The target is a polyketide cyclase/dehydrase/lipid transport protein from Actinomycetes.

Target sequence: MTRDSRHISVTIERPAADVYTYAADPSNLPQWAAGLANSAVEFDDGEWVAESPMGRVRVSFARRNDFGVLDHTVTLPSGESVFNPLRVISYGDSCEVVFTVRRRPSMTEAEFDSDADAVSRDLASLKRRCEAH

Starting minibinder sequence: SKVSALALYKAYRFIMFNLKEMGDEKVKEFYKKLSELPEGEKAEYLIKELKKLLKEGNISKKTYERLVKSLEQ

Predicted structure:
Amino acid sequence: MTRDSRHISVTIERPAADVYTYAADPSNLPQWAAGLANSAVEFDDGEWVAESPMGRVRVSFARRNDFGVLDHTVTLPSGESVFNPLRVISYGDSCEVVFTVRRRPSMTEAEFDSDADAVSRDLASLKRRCEAH
Amino acid sequence: SKVSALALYKAYRFIMFNLKEMGDEKVKEFYKKLSELPEGEKAEYLIKELKKLLKEGNISKKTYERLVKSLEQ
Repeated sequence: MTRDSRHISVTIERPAADVYTYAADPSNLPQWAAGLANSAVEFDDGEWVAESPMGRVRVSFARRNDFGVLDHTVTLPSGESVFNPLRVISYGDSCEVVFTVRRRPSMTEAEFDSDADAVSRDLASLKRRCEAH
Repeated sequence: SKVSALALYKAYRFIMFNLKEMGDEKVKEFYKKLSELPEGEKAEYLIKELKKLLKEGNISKKTYERLVKSLEQ
């Protein structure tokens, strides 16, 4: 089984610190992450717990830091979890946000493409939200 | 047959993204209806919503078929 990753990025025309602050705030997730849109959420000890029609979804972020690290683990109602590297990289007055999508051994190529597309759409939403201010 | 939680969530996320582009009321209606359904009926409802998006021209036939296949396990 081939170990594949895709690094999906977007350029956001805002300082890295501002984008990090927005994206690191768990209360903002419903604004740009489609899977959490309209979800009832609680922040509990460094972890999002989102009540959704699909059950409870948990998101645990890396601790707040000055290195642009927003790595996080998403835990589905089944107990399945996925670790997602996410980085905010400074580029002068702007930044690049890089999300790494990993192919699980059981994924088909089409499923991997679909996950990458979903991430690309979420990053585009993050860009729109950050740049609207 | 038993549908995986991941397949359900992926279809849900995809539909939510498309509905967000149409307006908050569509998101709220979908969210509420799905929340009211028994667990065993959710896959069928998600397929119905995907078919609606296809008929409206909001998703491709290829995407529709891939997602429905994963939900008909």

All structures and effects on binding described here are computed, not measured.

## Trial 1: R13F

What happens when the binder takes the swap R13F in helix 1?

It ranks worse than the starting design, which remains the running best. The binder's R13 lies against target A34 and G35 and forms a salt bridge with target D115. Phenylalanine offers bulk but no charge, so losing that pairing is a plausible cause, though the variant cannot be placed reliably on the target.

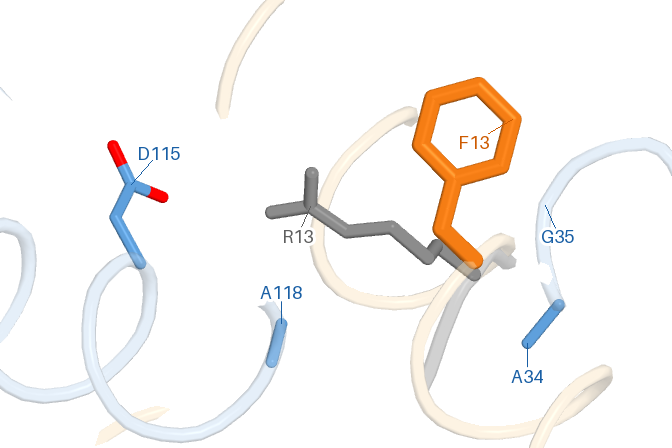
R13F, with the old side chain in gray, the new one in orange and target A34, G35, D115 and A118 in blue. Dashes in these pictures mark polar contacts in a single prediction; the description keeps to bonds found in a majority of the models.

## Trial 2: L6I

How does L6I, near the start of helix 1, fare?

It ranks about the same and is not kept. The binder's L6 rests against target L76. Isoleucine is similarly sized and hydrophobic, so it may serve equally well, but its placement is too uncertain to tell whether the contact survives.

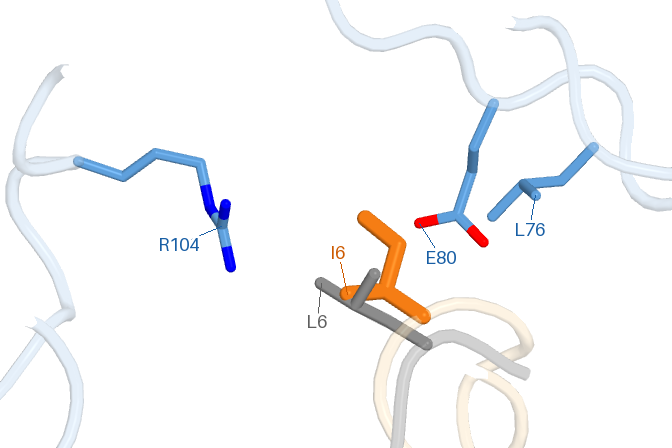
L6I, shown with target L76, E80 and R104.

## Trial 3: Y12W

What does Y12W in helix 1 do?

This swap is predicted to diminish binding and is dropped. The binder's Y12 lays its ring against target P53 and M54, a nonpolar surface suited to an aromatic side chain. The larger tryptophan may fit poorly there, although there is no dependable model of the bound variant.

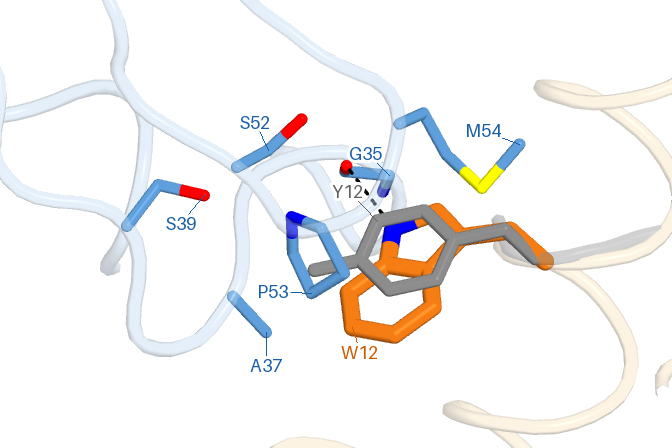
Y12W, with target residues including G35, A37, P53 and M54.

## Trial 4: K20G and Y31D

What comes of pairing K20G in helix 1 with Y31D in helix 2?

The pair is inferior by the score, so the starting design stays. The binder's K20 only grazes target Q31 and A37, whereas its Y31 sits against target N38, S39 and P53 and hydrogen-bonds to the backbone of target E51. Aspartate cannot cover the same surface, and glycine may loosen the helix. The variant's position is uncertain, and neither swap can be blamed alone.

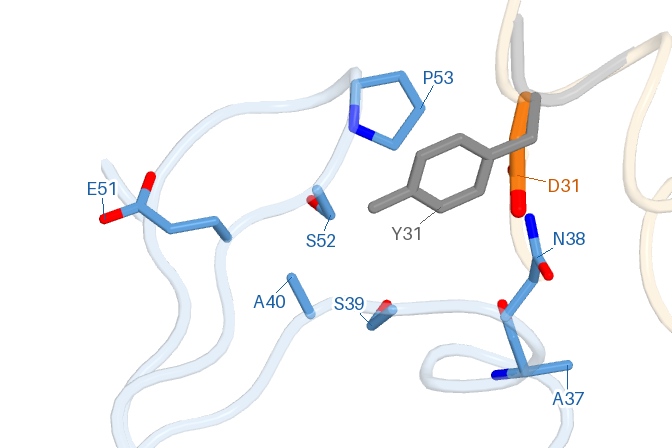
Y31D, with the variant laid onto the earlier design's pose, beside target residues including N38, S39, E51 and P53.

## Trial 5: L37V

Where does L37V, in a loop of the binder, leave the design?

It ranks better and becomes the running best. Neither leucine nor valine keeps in contact with the target. Elsewhere, the binder's R13 and F17 both gain contact with target A118, and F17 also meets target D122. The smaller loop residue may let helix 1 settle differently, an indirect effect that the contacts only suggest.

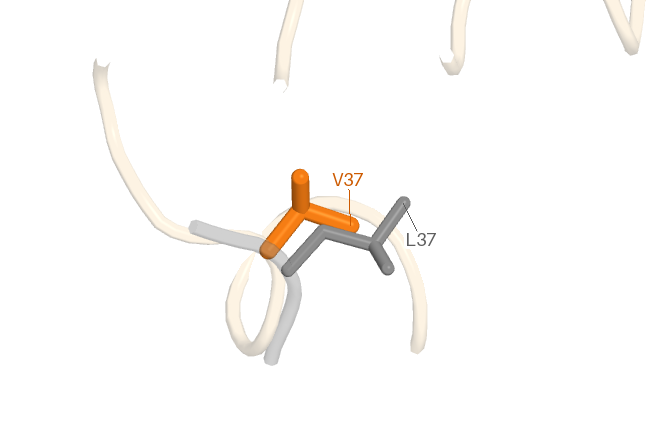
L37V, with no target residue close enough to be drawn.

## Trial 6: T63E

What is the effect of T63E in helix 4?

It is predicted to boost binding and is carried forward. Threonine has no lasting contact here, while the longer, negatively charged glutamate forms a salt bridge with target R121, a likely source of the gain. The packing also shifts: binder V27 meets target N38, binder Y31 meets target S52, and binder F17 leaves target A118 and D122.

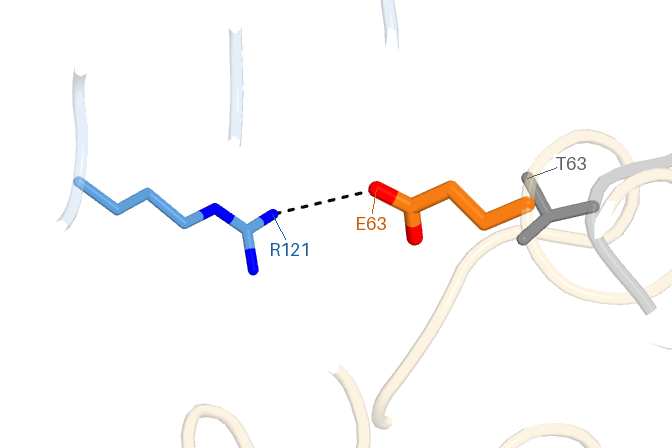
T63E, shown with target R121.

## Trial 7: R66T

How does R66T, also in helix 4, compare with the running best?

It is superior by the score and takes over. The binder's R66 lies along target A110, E111 and S114 and hydrogen-bonds to S114. Threonine keeps only the A110 and E111 contacts, while binder Y31 gains a hydrogen bond to target S39. A short side chain may be less costly to hold still against this target helix, but the contacts give no clear reason.

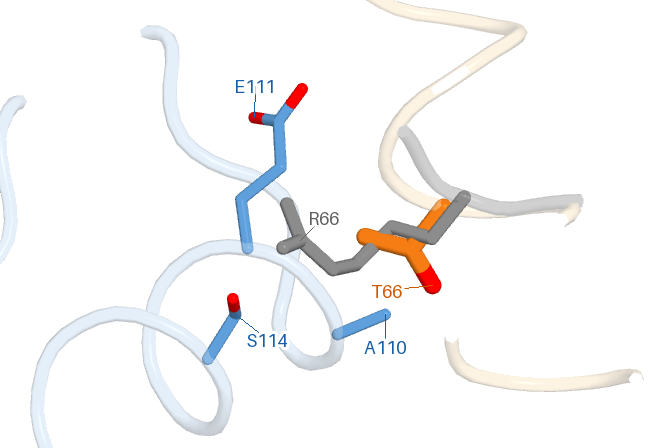
R66T beside target A110, E111 and S114.

## Trial 8: S35T

What follows from S35T in helix 2?

The ranking is essentially unchanged, and serine stays. Both side chains merely brush target P53, so the extra methyl group of threonine seems to find little to do.

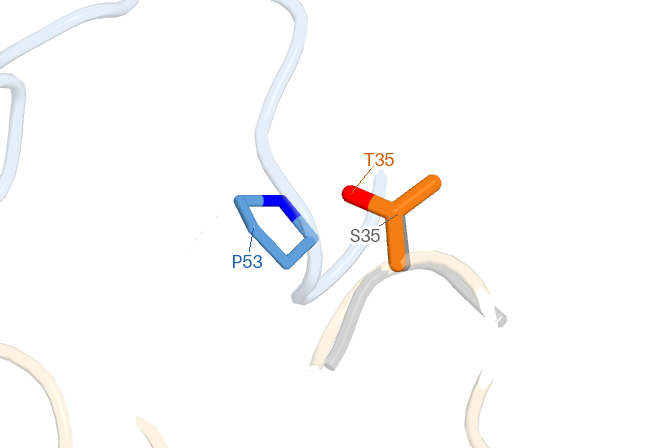
S35T, shown with target P53.

## Trial 9: N18A and E21D

How do N18A and E21D, both in helix 1, fare together?

They rank worse and are set aside. Alanine gives up the light touch of binder N18 on target R121, while D21 forms a salt bridge with that arginine, which E21 lacks. Binder K20 and E63 also lose their like-charged neighbors, target R129 and D117. Much of this looks helpful, so the contacts explain the result poorly, though binder R13 does lose its packing against target A34.

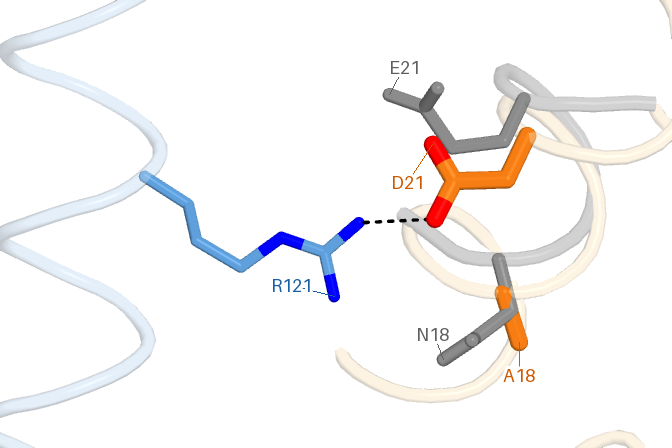
N18A and E21D, shown with target R121.

## Trial 10: Y31F and S35K

What happens with Y31F and S35K in helix 2?

Predicted binding holds about level, and neither swap is kept. Without its hydroxyl, binder residue 31 loses hydrogen bonds to target S39 and the E51 backbone, but its ring lies against target N38, S39, S52 and P53. Binder K35 also settles against target P53. Either the packing compensates or those hydrogen bonds contribute little.

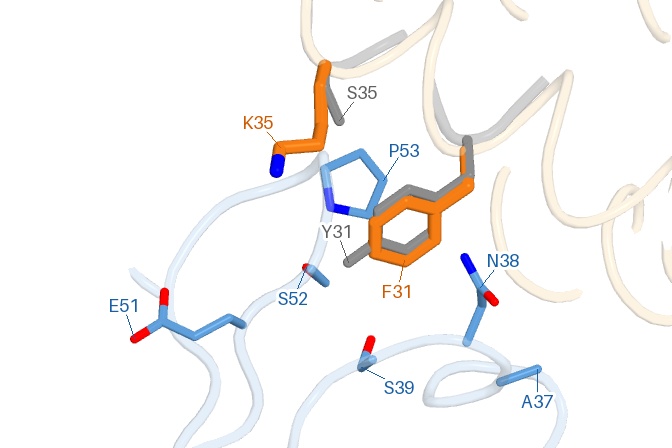
Y31F and S35K, with target A37, N38, S39, E51, S52 and P53.

## Trial 11: K20F

What does K20F in helix 1 bring?

The variant is far inferior by the score, so lysine stays. The binder's K20 sits near the like-charged target R129, and phenylalanine removes that repulsion while scarcely reaching the arginine. Binder Y31 also loses its hydrogen bond to target S39. These changes do not account for so large a drop, although a hydrophobic ring may be ill suited to this polar spot.

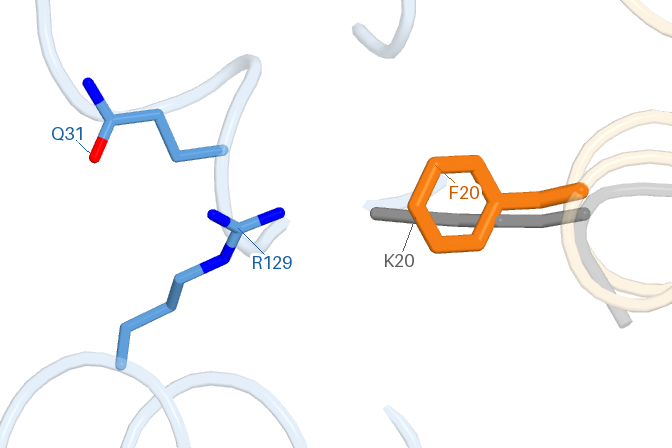
K20F beside target Q31 and R129.

## Trial 12: R13F

How does R13F fare in a binder that now carries L37V, T63E and R66T?

It is predicted to diminish binding sharply and is discarded. Here the binder's R13 contacts target A34, G35 and A118 and pairs with target D115, while the variant has no trustworthy placement. Losses in both backgrounds suggest that the site favors arginine's combination of a long stem for packing and a positive tip.

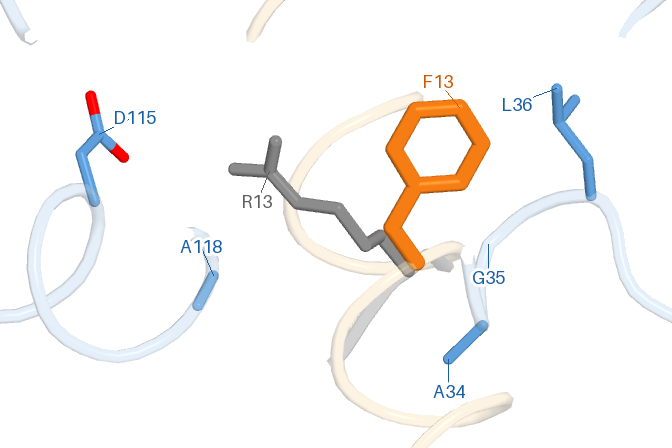
R13F, with target A34, G35, L36, D115 and A118.

## Trial 13: F17G and K52E

What results from F17G in helix 1 together with K52E in helix 3?

The pair ranks better, and both swaps enter the running best. The binder's F17 presses against target A34 and R121, which glycine hardly reaches, and position 52 has no stable contact before or after. Binder N18 now hydrogen-bonds to target R121, and binder K20 leaves target R129 to hydrogen-bond with target S125 and the Q31 backbone.

In exchange, binder E63 loses its salt bridge to target R121, and binder Y31 its bond to target S39. Removing the ring may let polar neighbors approach the target, but the charge reversal at 52 could also matter, and neither swap is tested alone.

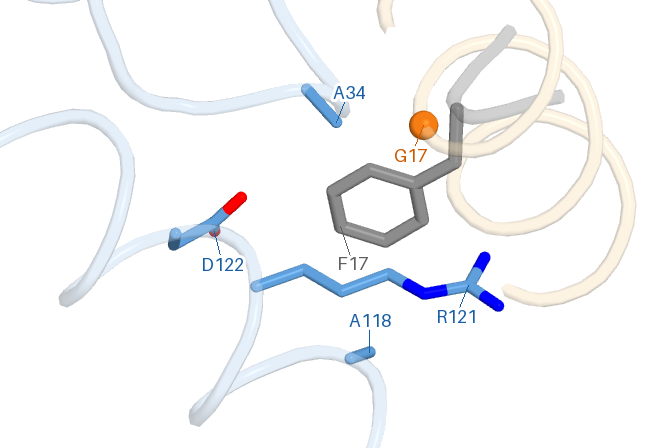
F17G, with target A34, A118, R121 and D122.

## Trial 14: K2G

What is the effect of K2G, in the loop at the binder's N-terminus?

It ranks far worse and is not kept. Neither residue holds a contact with the target, yet helix 1 rearranges its contacts. Binder Y9 trades target G35 for V57, and binder Y12 gains packing and a backbone hydrogen bond at target G35. Binder A5 leaves target L76, and binder R13 loses its salt bridge to target D115. A flexible glycine may change how the helix sits, and the broken salt bridge echoes the R13F results.

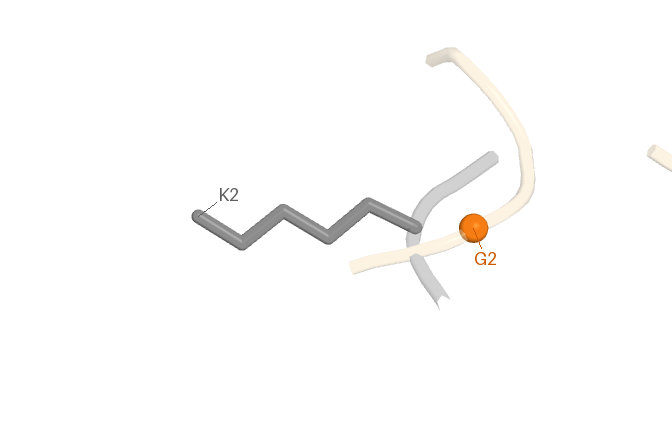
K2G, with no target residue near enough to be drawn.

## Trial 15: Y31F and S35K

What do Y31F and S35K do with F17G and K52E in place?

They are roughly even by the score, so the running best stands. Binder F31 loses the hydrogen bond to the target's E51 backbone, keeps target N38, S52 and P53, and adds S39. Binder K35 only skims target P53. Elsewhere, binder L34 gains contact with target M54 and binder N18 loses its bond to target R121, changes that may offset each other.

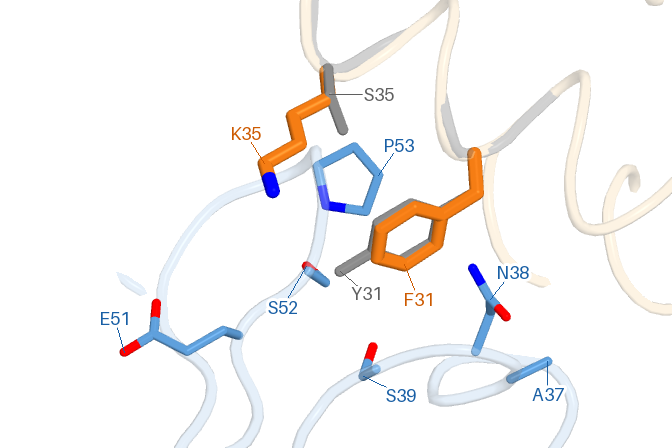
Y31F and S35K beside target residues including N38, S39, E51 and P53.

## Trial 16: Y31F

How does Y31F fare on its own?

It ranks about the same, and tyrosine is retained. The binder's ring still lies against target N38, S52 and P53, adding S39 as the hydrogen bond to the target's E51 backbone disappears. With the swap isolated, the ring appears to matter more than the hydroxyl.

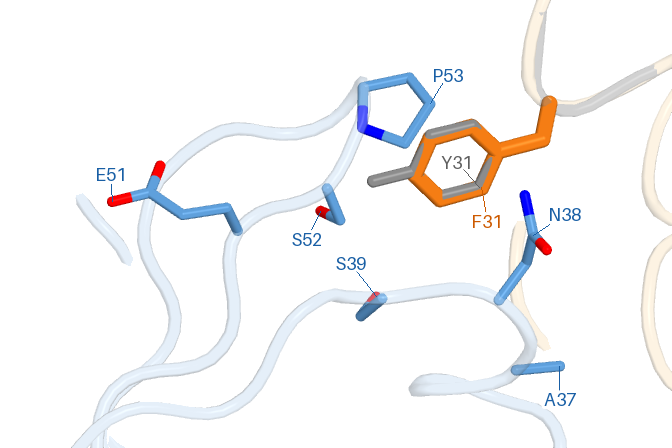
Y31F, with target A37, N38, S39, E51, S52 and P53.

## Trial 17: L8F and Y9I

What comes of combining L8F and Y9I in helix 1?

Together they are predicted to diminish binding greatly, and both are dropped. The binder's L8 rests on target M54, and its Y9 spans target G35 and L76. Phenylalanine may crowd the methionine, or isoleucine may fall short of tyrosine's reach. The variant cannot be positioned with confidence, and the two effects cannot be separated.

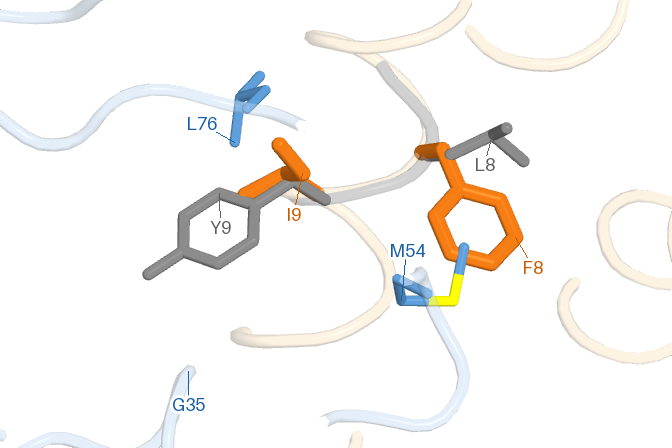
L8F and Y9I, with the variant laid onto the earlier design's pose, beside target G35, M54 and L76.

## The overall best

Which design comes out on top?

It carries L37V, T63E, R66T, F17G and K52E, ranks far better than the start, and has a confidently predicted interface.

Final sequence: SKVSALALYKAYRFIMGNLKEMGDEKVKEFYKKLSEVPEGEKAEYLIKELKELLKEGNISKKEYETLVKSLEQ

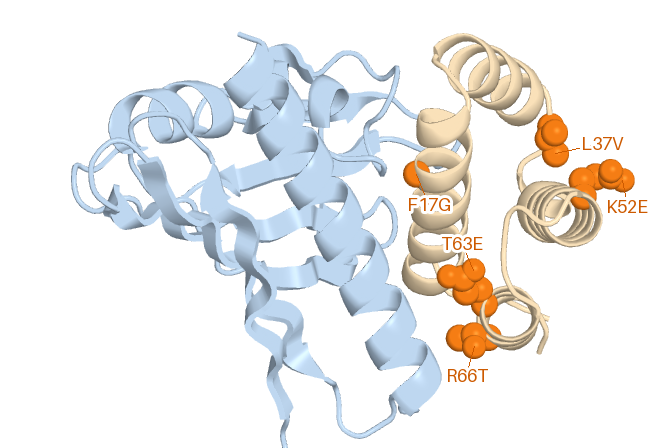
The whole final complex, with the target in pale blue, the binder in pale orange and side chains that differ from the start as orange spheres.

## What the target wants

What do the predictions favor in a binder?

They favor an interface carried mainly by helix 1. Binder A5, L6 and Y9 cover target L76, while binder L8 and Y12 cover target M54, all with nonpolar or aromatic surfaces. Arginine is preferred to phenylalanine at 13, where it joins binder K10 in pairing with target D115. On helix 2, either tyrosine or phenylalanine at 31 suits the patch around target N38 and P53.

Around this core, the predictions favor lysine at binder positions 2 and 20, valine at 37, threonine at 66, and glycine at 17 together with glutamate at 52. Glutamate at 63 helps when introduced, although its salt bridge does not persist in the final model.

They disfavor phenylalanine at 13 or 20, tryptophan at 12 and glycine at 2, as well as the pairs L8F with Y9I, K20G with Y31D, and N18A with E21D. A new salt bridge does not guarantee a better ranking, and a residue away from the target can shift the interface, so each swap is best judged by whether helix 1 keeps its modelled packing and its pairing with target D115.